# Review of a nanobody against a Gordonia YchJ-like protein

A tryptophan on one of the target's strands borders a binding site made mostly of helices and loops. The target is a YchJ-like middle NTF2-like domain-containing protein from an unclassified Gordonia, and the sequence may represent just one domain. The binder is a 120-residue nanobody. All structures and binding effects described here come from computation, not measurement.

Target sequence: MGNVMNTQQTYRCPCTSGLVFDDCCRPILTGHKRAVTAESLVRTRFCAHVVRDYDYLLQTWHPVTRPVTLDLPARRFWYWLDIDAVVGGGPQEDTGSVAYTAYRRDGQEHASISELAHLERYHGWWVYRSGEAMGD

Starting nanobody: QVQLQESGGGLVQAGGSLRLSCAASGSTISDKTLGWYRQAPGKQRELLASIGSDGWALYADSVKDRFTISRDNAKNTVYLQINSLKPEDTAVYYCNSRYVTRSIRLLRYWGQGTQVTVSS

Backbone model:
């Protein structure tokens, strides 16, 4: 029969907001609620990368720019997100831009990507439209 | 843990309609995201529609005017109504269940698929 298992463990959101996952990105990933701001969408899409939820990523991608296939390599692990700047993208706005830096490990090698993401409402809901690599 | 069983496929004339059902067992679907996919021979599996636990539905542009996803949590079942069928809609249709745990894990389950064949 075994020991009583502790199932009350609290997990911080992978998006590095400092909030508990259940109070941050998890309700959005599970479809219980929707991202209210462009920043929230960026944070939730990062969490989708962490858990490899490619359906959520495709669902929140603008159809005009959505890739035909999405490659989520098995040895890639995302572990940290910095939101560097947010322009627009508020609850009452239809467009927004989010500059972010995301950190990953490919096997044993560490890497990062910095992007200026452009987000907009599509049929009322925030989606990722496109992004520009932010140079050195 | 979750077992998914599709039904409602078959042979249908172009312009016709079918209602696909996906019955779940082993767990309730009320807190899960459900989706419908299809795969034609020689092609990649494609997402057609997805529905969150809050009832929000998303559709691929290619089908958004002809397909409708819905869920009946009391019957533990998700549906896809597929109207105005064309021969290019011929494929195996799969339902899928997604759940992101509080412990930052994705649980994903697939049905076995149901064949839809649209004749001209």
């Amino acid at each position: 029969m075994g020991n009583v298992m502790n199932t009350q463990q609290t997990y911080r959101c992978p998006c590095t907001s400092g909030l508990v996952f259940d109070d941050c990105c998890r309700p959005i990933l599970t479809g219980h609620k929707r991202a209210v701001t462009a920043e929230s969408l960026v944070r939730t899409r990062f969490c989708a990368h962490v858990v490899r939820d490619y359906d959520y990523l495709l669902q929140t991608w603008h159809p005009v720019t959505r890739p035909v296939t999405l490659d989520l390599p098995a040895r890639r692990f995302w572990y940290w997100l910095d939101i560097d700047a947010v322009v627009g993208g508020g609850p009452q706005e239809d467009t927004g831009s989010v500059a972010y830096t995301a950190y990953r490990r490919d096997g044993q090698e560490h890497a990062s990507i910095s992007e200026l993401a452009h987000l907009e409402r599509y049929h009322g809901w925030w989606v990722y439209r496109s992004g520009e690599a932010m140079g050195d | 843990q979750v077992q998914l069983q599709e039904s409602g496929g078959g042979l249908v004339q172009a312009g016709g309609s079918l209602r696909l059902s996906c019955a779940a067992s082993g767990s309730t679907i009320s807190d899960k995201t459900l989706g419908w996919y299809r795969q034609a021979p020689g092609k990649q599996r494609e997402l057609l529609a997805s529905i969150g636990s809050d009832g929000w539905a998303l559709y691929a542009d290619s089908v958004k005017d002809r397909f409708t996803i819905s869920r009946d949590n009391a019957k533990n079942t998700v549906y896809l109504q597929i109207n105005s069928l064309k021969p290019e809609d011929t494929a195996v249709y799969y339902c899928n269940s997604r759940y992101v745990t509080r412990s930052i894990r994705l649980l994903r389950y697939w049905g076995q698929g149901t064949q839809v064949t649209v004749s001209s």

Residues are numbered sequentially along each chain, not by an antibody scheme. At the start, the binder's CDR2 lies along the target's loop from Gly31 to Arg34 and reaches its Trp125 and Gln59. CDR3 runs from the target's Tyr11 and Phe21 to its Asp53 and Asp55. Every substitution is in the binder, and each variant is built on and compared with the incumbent, the best design so far.

1. Trp56→Phe shrinks a CDR2 aromatic that rests against the target's Arg34 and Trp125. If it is engineered into this binder, the target is predicted to find it an essentially unchanged partner, and the starting design stays. Phenylalanine keeps both contacts. Nearby, the binder's Leu58 reaches the target's Trp125, while the binder's Asp54 loses its salt bridge to the target's Arg34. A single ring appears sufficient here.

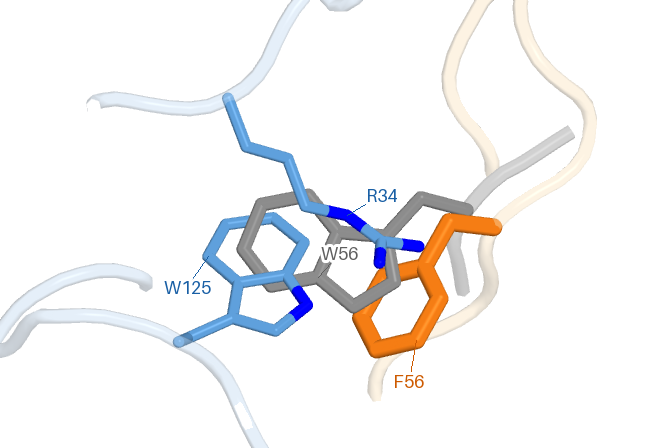
Trp56→Phe beside the target's Arg34 and Trp125, with the old side chain in gray, the new one in orange and target residues in blue. Each close-up shows one of several predicted models, with close polar atoms joined by dashes; the text follows the consensus of the predictions, so the two can differ.

2. Ser50→Ala removes a CDR2 hydroxyl that hydrogen-bonds to the target's Gln59. According to the prediction, this makes the binder no better or worse at holding the target, and it is not kept. Alanine still touches Gln59, and the binder's Asn96 gains a hydrogen bond to the target's Asp55. The serine's bond may be worth little, or the new one may offset its loss.

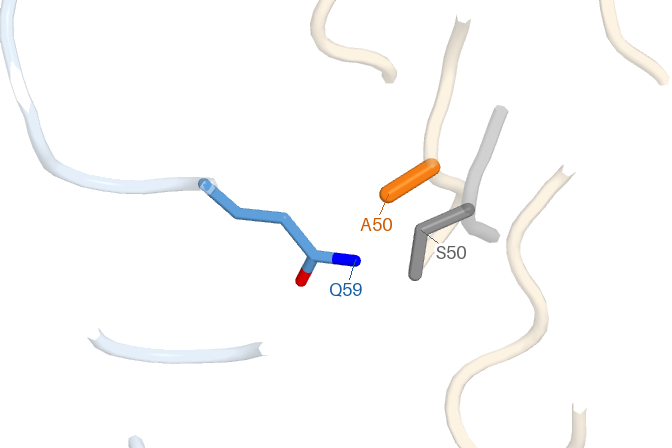
Ser50→Ala with the target's Gln59.

3. Leu58→Tyr puts an aromatic ring at a CDR2 position that lies against the target's Gln59. Judged against the incumbent, it confers improved predicted binding and is carried forward. Tyrosine keeps the Gln59 contact, although the binder's Ser53 loses a hydrogen bond to the target's Thr30 backbone and the binder's Arg108 leaves the target's Tyr54. These changes do not explain the gain. One possibility is that a flat ring with a polar tip suits the glutamine better than leucine does.

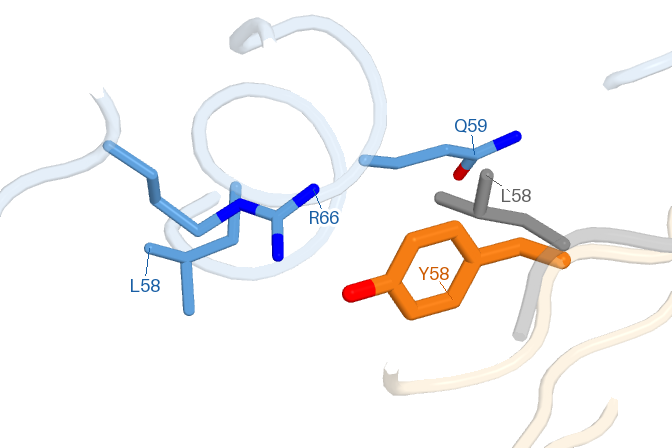
Leu58→Tyr among the target's Leu58, Gln59 and Arg66.

4. Tyr58→Lys + Arg98→Phe + Arg108→Tyr replaces the ring beside the target's Gln59 and two CDR3 arginines. Arg98 forms salt bridges with the target's Asp53 and Asp55, and Arg108 with Asp55. Introducing the set sharply lowers predicted affinity, so the incumbent stands. The variant cannot be placed reliably on the target, leaving its contacts unknown. Facing the aspartates with uncharged aromatics is a plausible cause, but the lost tyrosine may contribute too.

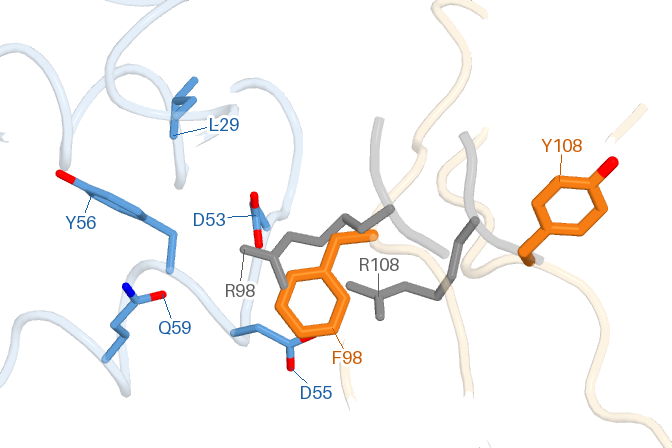
Arg98→Phe and Arg108→Tyr laid onto the earlier design's pose, near the target's Asp53, Asp55 and Gln59.

5. Asp31→Thr removes a CDR1 charge that only grazes the target's His32. With this substitution, the target is expected to find the binder a looser partner, and the incumbent is retained. Threonine makes only faint contact with the target's Thr30 and His32, so the contacts offer no explanation. The aspartate may act through its charge or through the shape of CDR1.

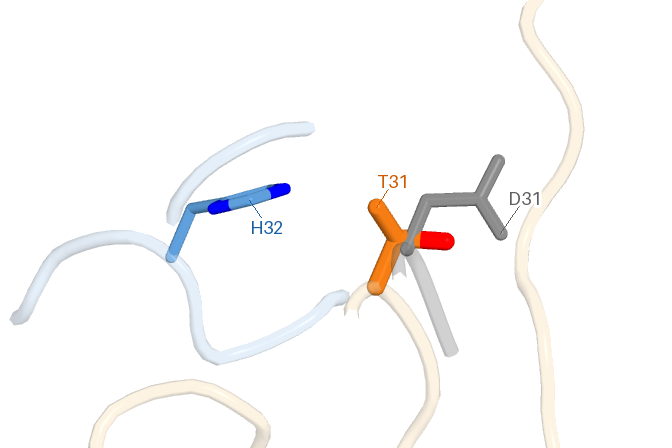
Asp31→Thr next to the target's His32.

6. Arg98→Asn + Tyr99→Arg alters adjacent CDR3 residues, the first paired with the target's Asp53 and Asp55 and the second hydrogen-bonded to its Arg26. The prediction makes this binder far worse at holding the target, and the pair is dropped. No dependable binding geometry emerges. Moving the positive charge along by one position probably takes it away from the aspartates and toward a target arginine. Both variants lacking Arg98 fare very poorly, though neither changes it alone.

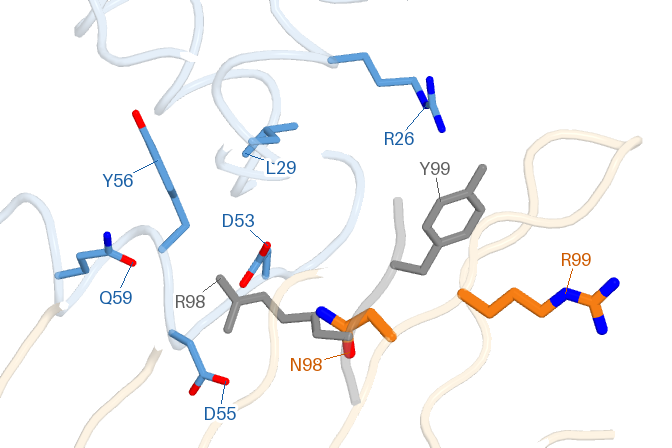
Arg98→Asn and Tyr99→Arg laid onto the earlier design's pose, near the target's Arg26, Asp53 and Asp55.

7. Tyr58→Leu + Arg108→Asp restores the original leucine beside the target's Gln59 and reverses the charge that pairs with its Asp55. Relative to the incumbent, the pair confers greatly diminished predicted binding and is set aside. Leucine touches the target's Gln59 and Trp125, while the new aspartate finds no lasting partner. The reversion undoes the gain of variant 3, and an acid near the target's aspartates probably adds to the cost.

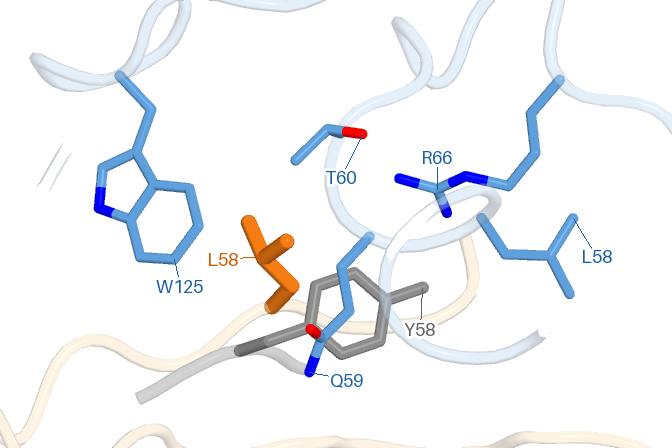
Tyr58→Leu with the target's Leu58, Gln59, Arg66 and Trp125.

8. Asp31→Gln + Ser53→Asn + Ile104→Tyr touches all three CDRs. Asp31 skims the target's His32, Ser53 hydrogen-bonds to that histidine, and Ile104 sits against the target's Tyr11, Pro14 and Phe21. Introducing the three lowers computed affinity, and none is kept. Gln31 now hydrogen-bonds to the target's His32, and Asn53 makes a backbone bond with its Gly31. Tyr104 keeps the isoleucine's partners and adds a bond to the target's Arg12 backbone. The new bonds evidently do not compensate, perhaps because tyrosine fits less well or because Asp31 is again missing.

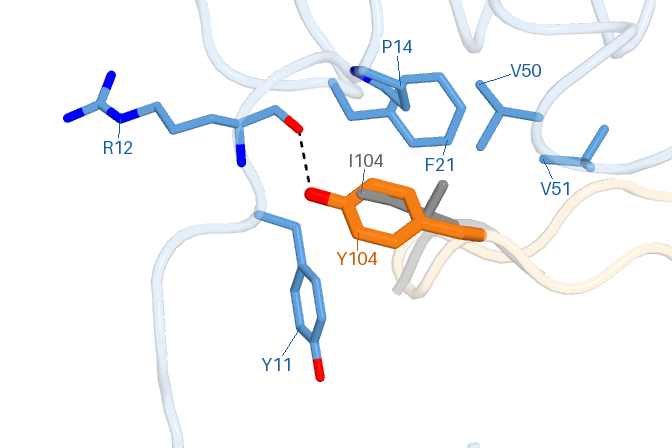
Ile104→Tyr among the target's Tyr11, Arg12, Pro14 and Phe21.

9. Lys32→His + Asp54→Asn changes a CDR1 residue with no persistent target contact and a CDR2 residue that touches the target's His32 and shares a backbone hydrogen bond with its Gly31. With both engineered in, the target is predicted to find the binder a tighter partner, and this becomes the incumbent. The binder's new histidine also stays clear of the target. Asn54 keeps the aspartate's contacts and adds a bond to the target's His32 backbone. The binder's Ser53 gains bonds to the target's Thr30 backbone, and its Trp56 reaches the target's Lys33. An amide can donate hydrogen bonds where a carboxylate cannot, which may suit this loop, but the two substitutions are not separated.

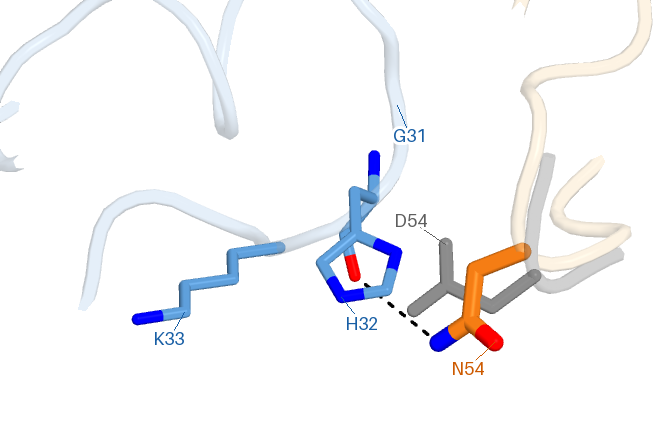
Asp54→Asn against the target's Gly31, His32 and Lys33.

10. Thr33→Ser + Ser50→Thr + Trp56→Phe makes three conservative exchanges. Thr33 in CDR1 hydrogen-bonds to the target's Thr30 backbone, Ser50 bonds to its Gln59, and Trp56 lies against its Lys33, Arg34 and Trp125. According to the prediction, the set makes the binder better at holding the target, and all three are carried forward. Ser33 only brushes the target's Thr30, Thr50 keeps the Gln59 bond, and Phe56 adds the target's His32 to its partners. The binder's Lys64 reaches the target's His123, while the binder's Ser53 gives up a bond to the target's Thr30. Trp56→Phe alone was neutral in variant 1, so the gain may come from the other substitutions or from a better combined fit.

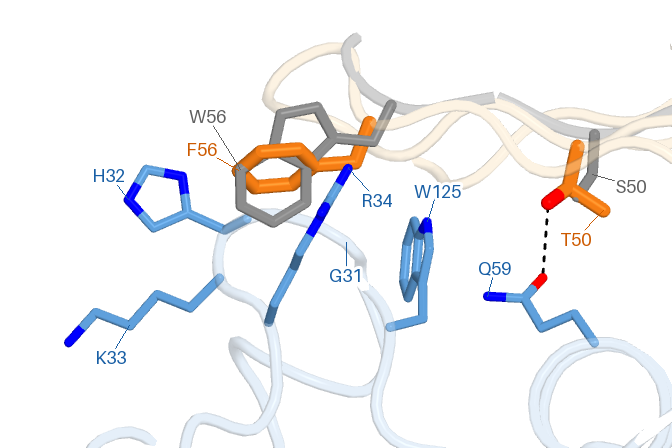
Trp56→Phe and Ser50→Thr with the target's His32, Lys33, Arg34, Gln59 and Trp125.

11. Ile104→Met puts a flexible, unbranched side chain at the CDR3 position that meets the target's Tyr11, Pro14 and Phe21. Judged against the incumbent, it confers much weaker predicted binding and is not adopted. Methionine touches the same residues, and the target's Val51 trades contact with the binder's Leu106 for contact with its Val100. So small a rearrangement hardly accounts for the size of the loss. Isoleucine's compact, branched shape may matter more than hydrophobicity alone.

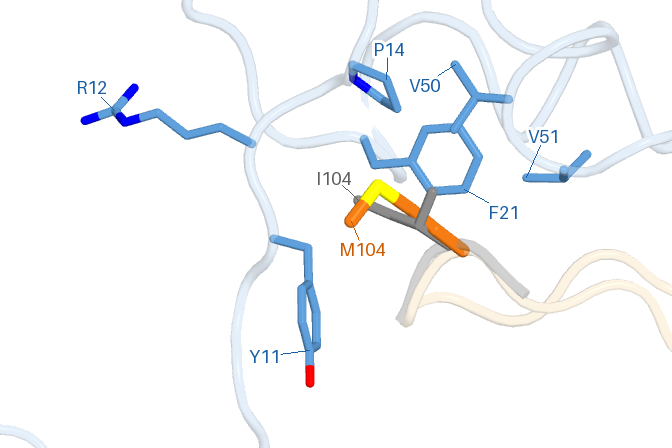
Ile104→Met among the target's Tyr11, Pro14, Phe21 and Val51.

12. Ser53→Arg + Arg102→Gly + Ser103→Thr changes CDR2 and CDR3 together. Ser53 shares a backbone bond with the target's Thr30, Arg102 forms a salt bridge with its Asp22 while lying near its Arg26, and Ser103 touches its Tyr11. Introducing the set greatly lowers predicted affinity, and the incumbent remains. Gly102 loses the salt bridge and retains only slight contacts, while Thr103 still meets Tyr11. Arg53 spreads over the target's Thr30, Gly31 and His32, and the binder's Asn54 loses its hold on that loop. New contacts form from the binder's Tyr58 to the target's Arg66 and from its Thr101 to the target's Arg26. The lost salt bridge and the displaced asparagine are both plausible causes.

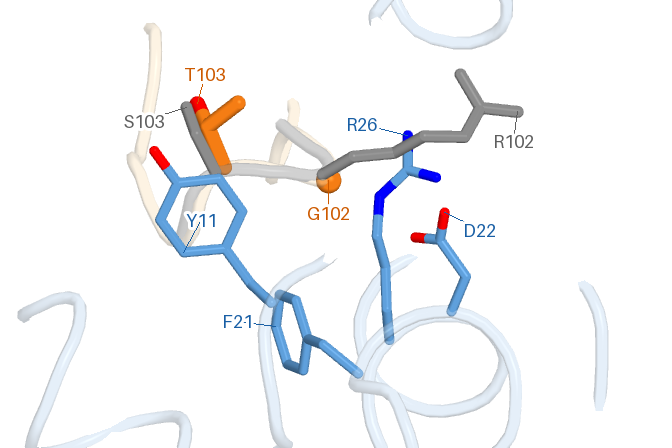
Arg102→Gly and Ser103→Thr near the target's Tyr11, Phe21, Asp22 and Arg26.

13. Ile104→Asp brings a charge to the position facing the target's Tyr11, Pro14 and Phe21. The target is expected to find this binder a looser partner, so isoleucine stays. Aspartate keeps those neighbors and hydrogen-bonds to Tyr11, and the binder's Ser33 gains a bond to the target's Thr30 backbone. Shielding a carboxylate from water against these rings is probably costly. The loss is nevertheless smaller than with methionine, so polarity cannot be the whole explanation.

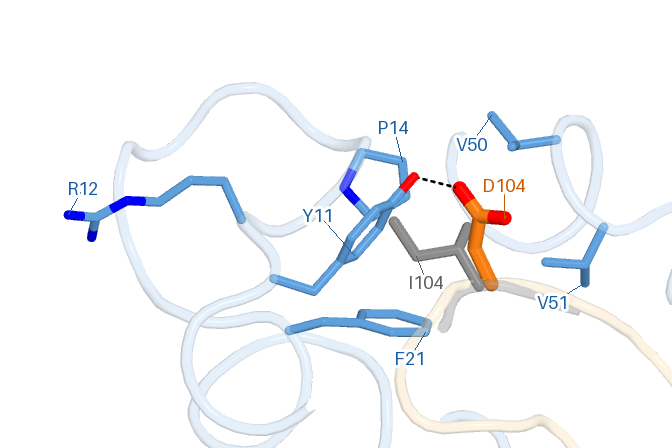
Ile104→Asp among the target's Tyr11, Pro14 and Phe21.

14. Gly52→Asp + Ala57→Gly alters two small CDR2 residues, the first lightly touching the target's Thr30 and Gly31 and the second its Trp125. By the prediction, the pair makes the binder worse at holding the target, and it is discarded. Asp52 meets the target's Gly31 and forms a salt bridge with its Arg34, while Gly57 makes no stable contact. The hydrogen bonds of the binder's Ser53 and Asn54 rearrange, and its Phe56 loses the target's His32 and Lys33. Adding one side chain and removing another may reshape CDR2 enough to outweigh the salt bridge.

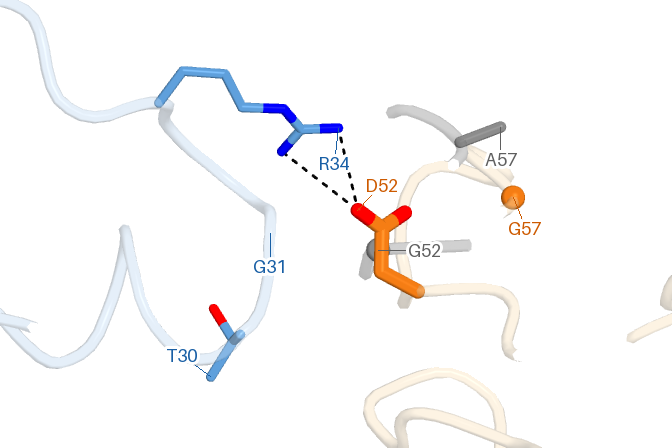
Gly52→Asp and Ala57→Gly with the target's Thr30, Gly31 and Arg34.

15. Arg105→Lys + Arg108→Lys preserves two CDR3 charges. Arg105 just reaches the target's Val51, whereas Arg108 hydrogen-bonds to the target's Arg52 backbone, rests on its Tyr54 and pairs with its Asp55. Compared with the incumbent, the pair confers diminished predicted binding and is not kept. Lys105 remains marginal, and Lys108 holds none of the arginine's contacts steadily. Position 108 is therefore the likelier source of the loss, since a flat guanidinium group can lie on a ring and donate hydrogen bonds in ways that lysine cannot match.

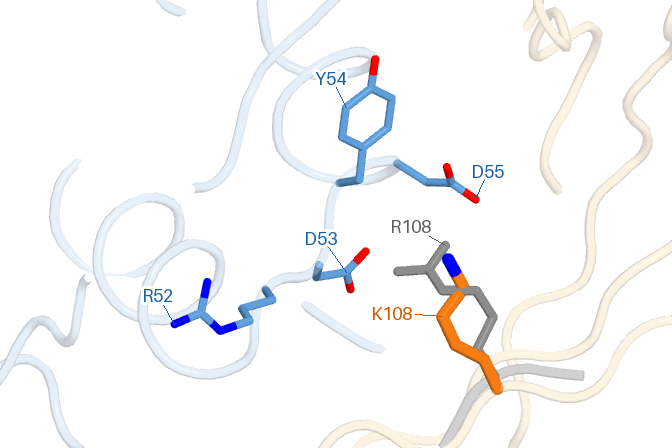
Arg108→Lys beside the target's Arg52, Asp53, Tyr54 and Asp55.

The best design overall is variant 10, which differs from the start by Lys32→His + Thr33→Ser + Ser50→Thr + Asp54→Asn + Trp56→Phe + Leu58→Tyr. It is predicted to bind far better than the starting nanobody, with a confidently modelled interface in which the binder's Tyr58 also hydrogen-bonds to the target's Arg66.

Final nanobody: QVQLQESGGGLVQAGGSLRLSCAASGSTISDHSLGWYRQAPGKQRELLATIGSNGFAYYADSVKDRFTISRDNAKNTVYLQINSLKPEDTAVYYCNSRYVTRSIRLLRYWGQGTQVTVSS

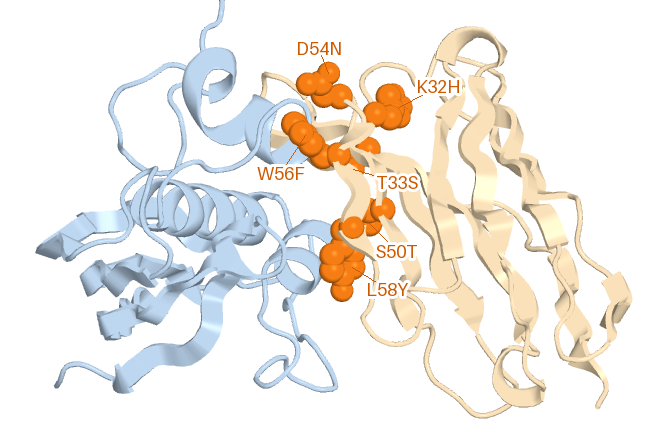
The final complex, with the target in pale blue, the binder in pale orange and the side chains that differ from the start as orange spheres.

The predictions favor keeping CDR3 as it starts. That means arginines at binder positions 98 and 108 for the target's Asp53 and Asp55, and arginine at 102 for its Asp22, although each was changed only alongside other residues. The evidence is more direct at binder position 104, where isoleucine outperforms both methionine and aspartate against the target's Tyr11, Pro14 and Phe21.

In CDR2, the predictions favor tyrosine at 58 beside the target's Gln59 and an aromatic at 56 against its Arg34 and Trp125, with phenylalanine sufficient. Small residues at 52 and 53 and asparagine at 54 appear to suit the backbone of the target's Thr30 to His32, while binder position 50 accepts alanine, serine or threonine. The changes to avoid, on these predictions, are replacing the interface arginines of CDR3 (even with lysine at 108), crowding CDR2 against the target's loop, and giving up the binder's Asp31 merely because it makes little contact.